Target, phage tail protein: MAFKAKLVVAGKERNILSVDYGMLQETDASGRPSSISRGGKIHITVESTGDTDLFEWMTNSFERKDGSIVFLKRDSEATLKELKFKEAYIVKYQEDFDATGNQPLKETFTLSAKEIELGTGKHVNEWV

Starting antibody Fv, with VH and VL each numbered sequentially: VH: EVQLVESGGGLVQPGGSLRLSCAASGFGLFFSVIHWVRQAPGKGLEWVASIFAVIDDTSYADSVKGRFTISADTSKNTAYLQMNSLRAEDTAVYYCARDLGPVSGELSTIMAYWGQGTLVTVSS VL: DIQMTQSPSSLSASVGDRVTITCRASQSIDDELAWYQQKPGKAPKLLIYSADTLQSGVPSRFSGSRSGTDFTLTISSLQPEDFATYYCQQDYSDTWTFGQGTKVEIK

All structures and outcomes here came from prediction, and no affinity was measured.

In round 1, VH V33->I + L107->F improved predicted binding. Both positions already packed against the target's strand residue F3. VH I33 kept that contact, while F107, in CDR-H3, retained the backbone hydrogen bond to F3 and also reached target K4, A5, S18 and V19. The broad ring probably covered this surface better than leucine, although the mutations were not tested separately. The pose shifted, and VH D57 lost its salt bridge to target K73. This variant became the parent sequence.

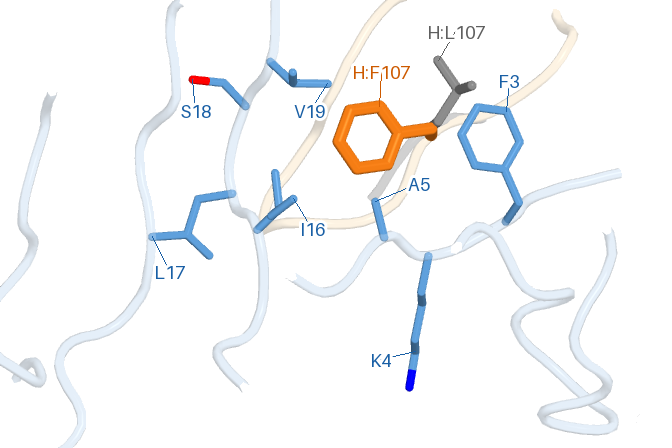
VH L107->F beside target F3, K4, A5, S18 and V19, with the old side chain gray, the new one orange and target residues blue. The close-ups each come from a single predicted structure, whose polar contacts are dashed; the description keeps to bonds found in a majority of the models.

Round 2, VH G28->A + A53->P + F107->L + VL S93->G, was strongly disfavored by the calculation. The mutations removed the new ring and altered backbone flexibility in three loops, including at VH G28, whose backbone had hydrogen-bonded to target D20. No reliable binding pose emerged, so the cause could not be located.

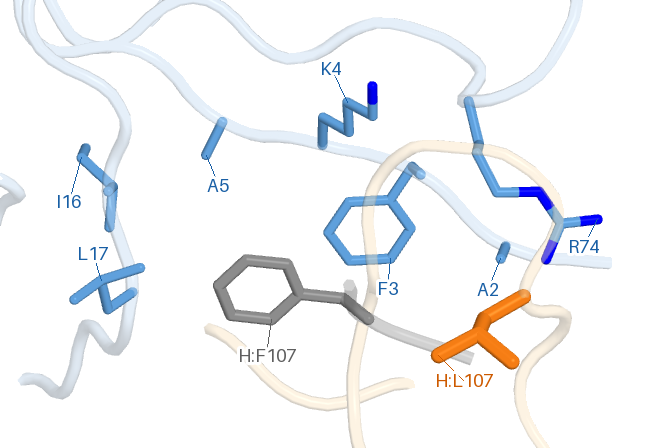
VH F107->L, with the variant laid onto the parent's pose, near target A2, F3, K4 and A5.

In round 3, VH L100->I + G105->S ranked lower. Neither leucine nor isoleucine at VH 100 made a lasting target contact, and serine at 105, like glycine, only grazed target I16 and L17. Neighboring residues even gained packing, so the contacts did not explain the decline.

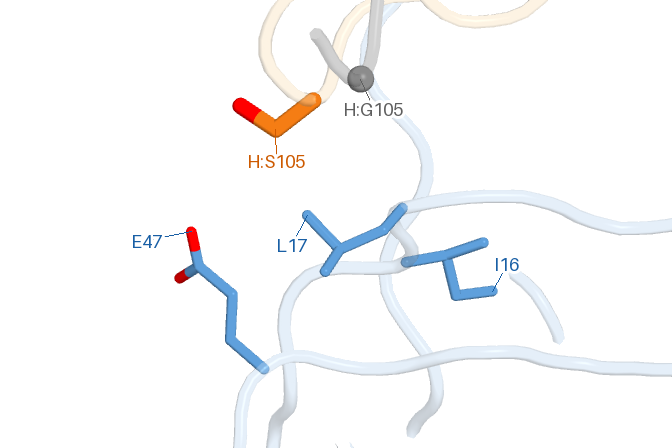
VH G105->S near target I16, L17 and E47.

Round 4 introduced VH D57->Y + P102->M, which was predicted to stabilize the complex. In CDR-H2, D57 had lacked a steady partner, whereas tyrosine packed against target M1, F3 and K73 and hydrogen-bonded to K73. In CDR-H3, methionine extended proline's contact with target S18 to I16 and L17. Either larger side chain could have helped by burying more nonpolar surface. Both were carried into the new parent sequence.

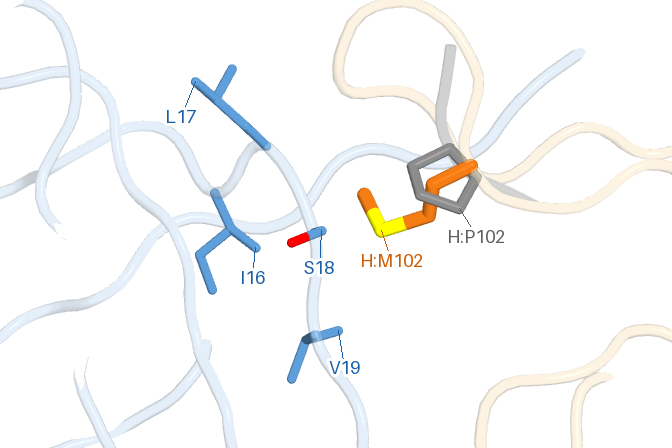
VH P102->M beside target I16, L17, S18 and V19.

In round 5, VH F31->L + F52->L + V54->I + VL D94->N sharply reduced predicted binding. VH F31, in CDR-H1, had spanned target V19, D20, Y21 and F71, but leucine reached only F71. VH L52 lost target F71, though I54 still touched it. Neutral VL N94 gave up the salt bridge to target K73, and the pose moved. Losing two rings and a charge pair together plausibly accounted for the drop.

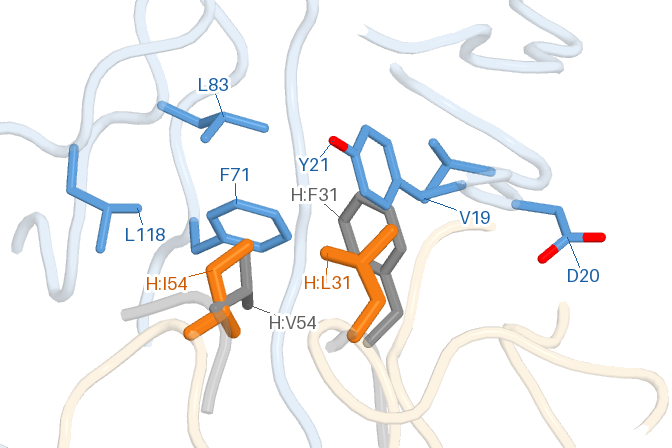
VH F31->L + V54->I near target V19, D20, Y21 and F71.

The mutations of round 6, VH V54->R + E106->N, ranked far lower and yielded no dependable pose. VH V54 had rested against target F71, and E106 had formed a salt bridge with target R74. A long, charged arginine might have fitted the nonpolar site poorly, and asparagine had no charge to pair with R74, but their effects could not be separated.

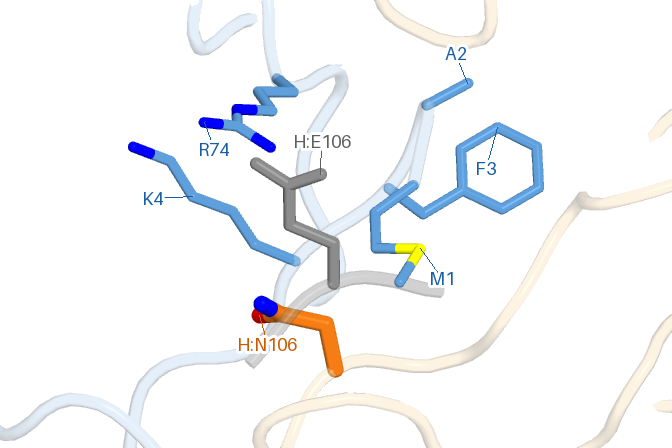
VH E106->N near target A2, K4 and R74.

Round 7, VH Y57->D + VL D91->Y, left predicted binding essentially unchanged. Aspartate at VH 57 kept contact with target F3 but lost M1 and K73. VL Y91 preserved the hydrogen bond to target M1, which ran between backbones and so needed no particular side chain. Either VH Y57 mattered less than its contacts suggested, or VL Y91 offset its loss. The parent sequence was retained.

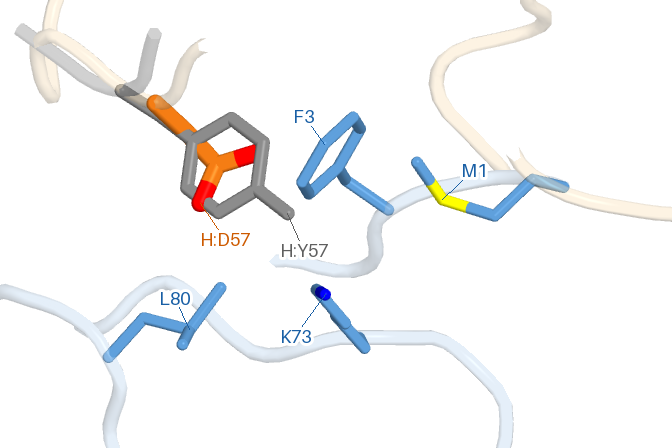
VH Y57->D beside target M1, F3, K73 and L80.

In round 8, the calculation disfavored VH Y57->F + F107->I + VL D91->S + W96->Y. VH F57, lacking the hydroxyl, lost the hydrogen bond to target K73 and packed only against M1. VH I107 held target F3 and F71 but no longer reached K4, A5 or V19. VL S91 kept the backbone bond to target M1, while Y96 merely brushed the methionine that tryptophan had packed against. Thinner packing probably outweighed a new salt bridge between VH D56 and target K81.

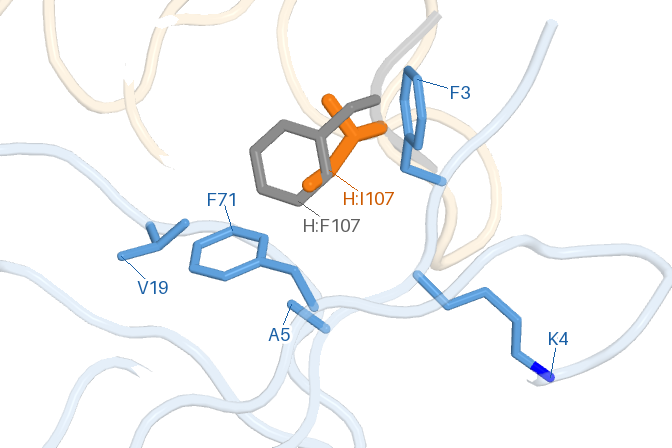
VH F107->I near target F3, K4, A5, V19 and F71.

Round 9 combined VH F30->W + F31->W + VL S93->R + D94->M and was predicted to destabilize the complex greatly. VH W30 traded target L83 for L118, and W31 gained I69 and L83 but lost D20. VL R93 formed a salt bridge with target D75, while M94 exchanged the bridge to K73 for packing against A2 and F3. The pose shifted, and VH T109 lost a hydrogen bond to target M1. The bulkier rings may have found new contacts at the expense of the overall fit.

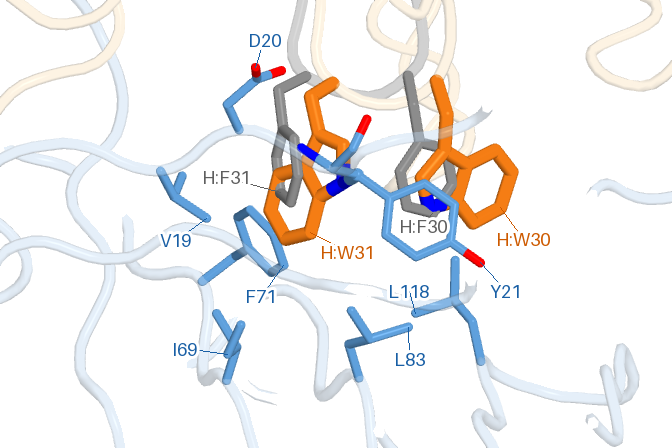
VH F30->W + F31->W near target V19, Y21, I69, F71, L83 and L118.

With VH F107->I + T109->S in round 10, predicted binding was reduced. VH I107 kept its backbone bond to target F3 but packed only against F71. VH S109 gained a backbone hydrogen bond to target M1 while losing threonine's packing against M1 and F3. As in round 8, the shorter, branched isoleucine seemed unable to cover the surface that phenylalanine had.

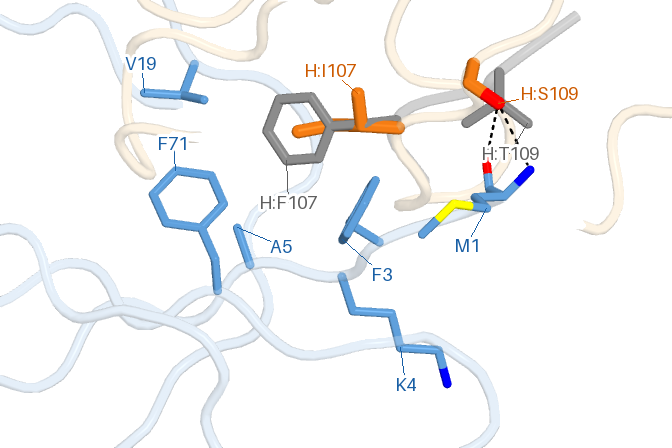
VH F107->I + T109->S beside target M1, F3, A5, V19 and F71.

In round 11, VH V54->M + VL Y92->W ranked much lower. Methionine reached beyond target F71 to Y21 and L83 and made a backbone bond to G119. VL W92 packed against target R74, whereas tyrosine had only skimmed M1. However, the pose changed, and VH F30 lost target Y21 and L83 while VH F31 lost V19. The longer side chain at VH 54 may have competed with these rings for the same surface.

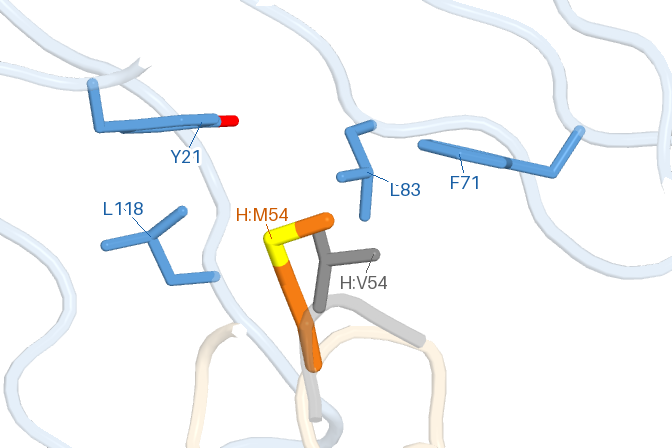
VH V54->M near target Y21, F71, L83 and L118.

Round 12, VH S32->K + T109->S + VL D91->Y + W96->L, was favored by the calculation. VH S32 had made no stable contact, but lysine formed a salt bridge with target D20. Contacts around target M1 were rearranged: VH S109 again traded packing for a backbone bond, VL Y91 and L96 made only glancing contact, VL S93 gained a backbone bond, and VH S50 gained packing. The new charge pair was a plausible contributor, though it was never isolated. All four mutations entered the parent sequence.

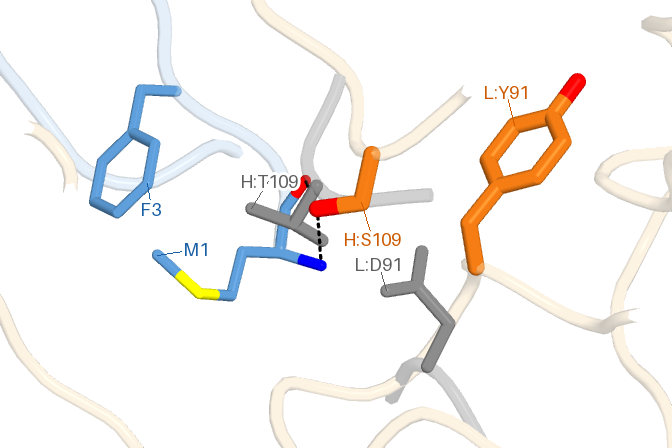
VH T109->S + VL D91->Y beside target M1 and F3.

In round 13, predicted binding fell steeply with VH F30->W + S50->F + F52->Y + Y57->V. VH W30 left target L83 for Y21, I116 and H123, while Y52 preserved packing against F3 and F71. VH F50 lost serine's contact with target M1, and V57 kept F3 but lost M1, K73 and L80. VH S109 also lost a hydrogen bond to M1. A looser hold on that residue, together with the displaced ring at VH 30, may have been responsible.

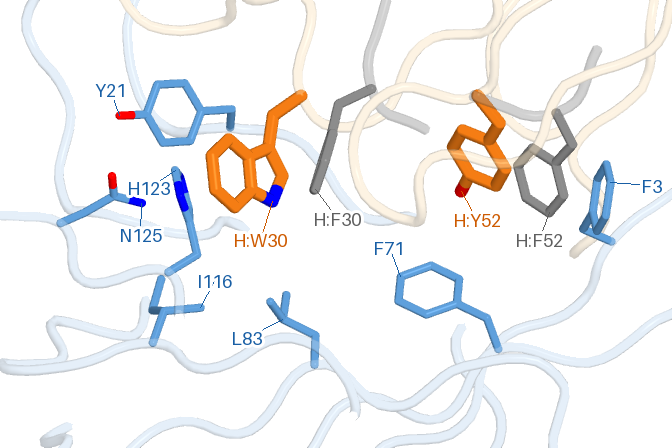
VH F30->W + F52->Y near target F3, Y21, F71, L83, I116 and H123.

The calculation disfavored VH G28->Y + F107->I in round 14. Where glycine had scarcely met target Y21, tyrosine packed against Y21, G22 and M23 and hydrogen-bonded to the M23 backbone. VH I107 kept only its backbone bond to target F3, losing the packing against F3, A5, V19 and F71. The added contacts apparently could not make up for the missing ring.

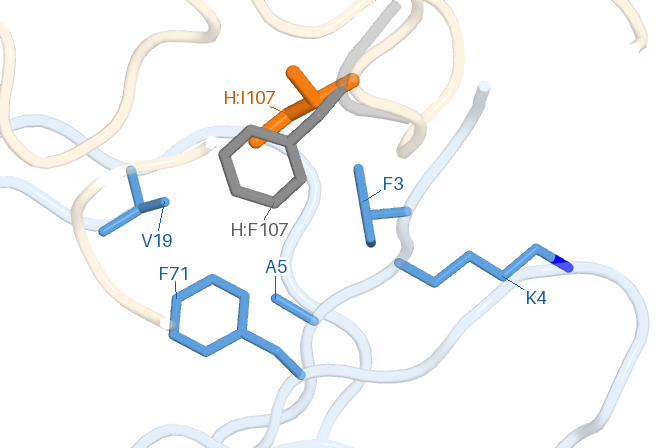
VH F107->I near target F3, A5, V19 and F71.

In round 15, VL E32->D + D52->S made no appreciable difference to predicted binding. The shorter acid in CDR-L1 still formed a salt bridge with target R74, suggesting that charge mattered more than length there. Neither residue at VL 52 engaged the target steadily. The mutations were not kept.

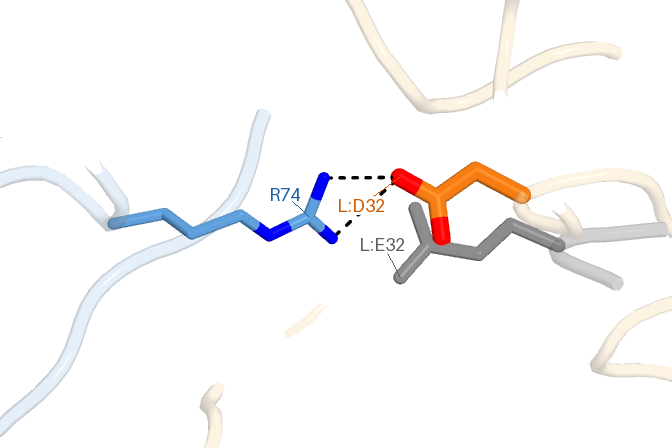
VL E32->D beside target R74.

The best design was therefore the round 12 variant, which carried the mutations of rounds 1, 4 and 12. It ranked far above the start and had a confidently predicted interface.

Final sequence: VH: EVQLVESGGGLVQPGGSLRLSCAASGFGLFFKIIHWVRQAPGKGLEWVASIFAVIDYTSYADSVKGRFTISADTSKNTAYLQMNSLRAEDTAVYYCARDLGMVSGEFSSIMAYWGQGTLVTVSS VL: DIQMTQSPSSLSASVGDRVTITCRASQSIDDELAWYQQKPGKAPKLLIYSADTLQSGVPSRFSGSRSGTDFTLTISSLQPEDFATYYCQQYYSDTLTFGQGTKVEIK

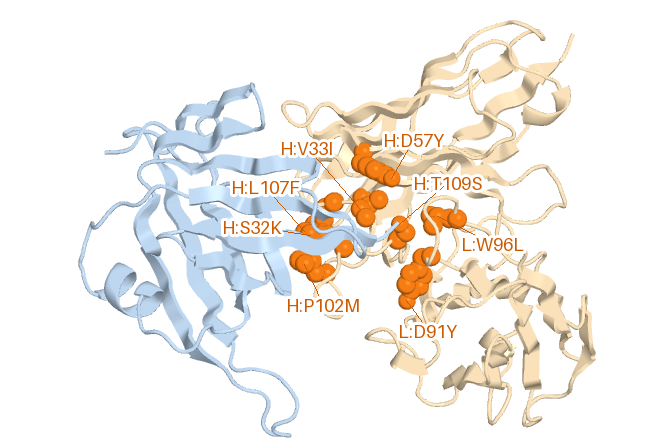
The final complex, with the target pale blue, the binder pale orange and side chains that differ from the start as orange spheres.

For this target, the predictions favored nonpolar coverage of the strand residues F3, V19, Y21, F71 and L83, mainly by phenylalanines at VH 30, 31, 52 and 107, supported by I33, V54 and I55. The evidence was most consistent for VH F107, which combined broad packing with a backbone bond to target F3. VH M102 extended the coverage to target I16 and L17, and VH Y57 to M1 and K73, although that tyrosine was not shown to be essential.

Around this core, the favored design hydrogen-bonded to the target M1 backbone through VH S109 and VL S93 and matched the target's charges: VH K32 with D20, VH E106 and an acid at VL 32 with R74, and VL D94 with K73.

The predictions argued against aliphatic replacements for the rings, tryptophan at VH 30 or 31, anything larger than valine at VH 54, and loss of the acids at VH 106 or VL 94. Each was tested only alongside other mutations, so these cautions remained inferences. New contacts tended to go unrewarded when established ones were lost around target F3 and F71.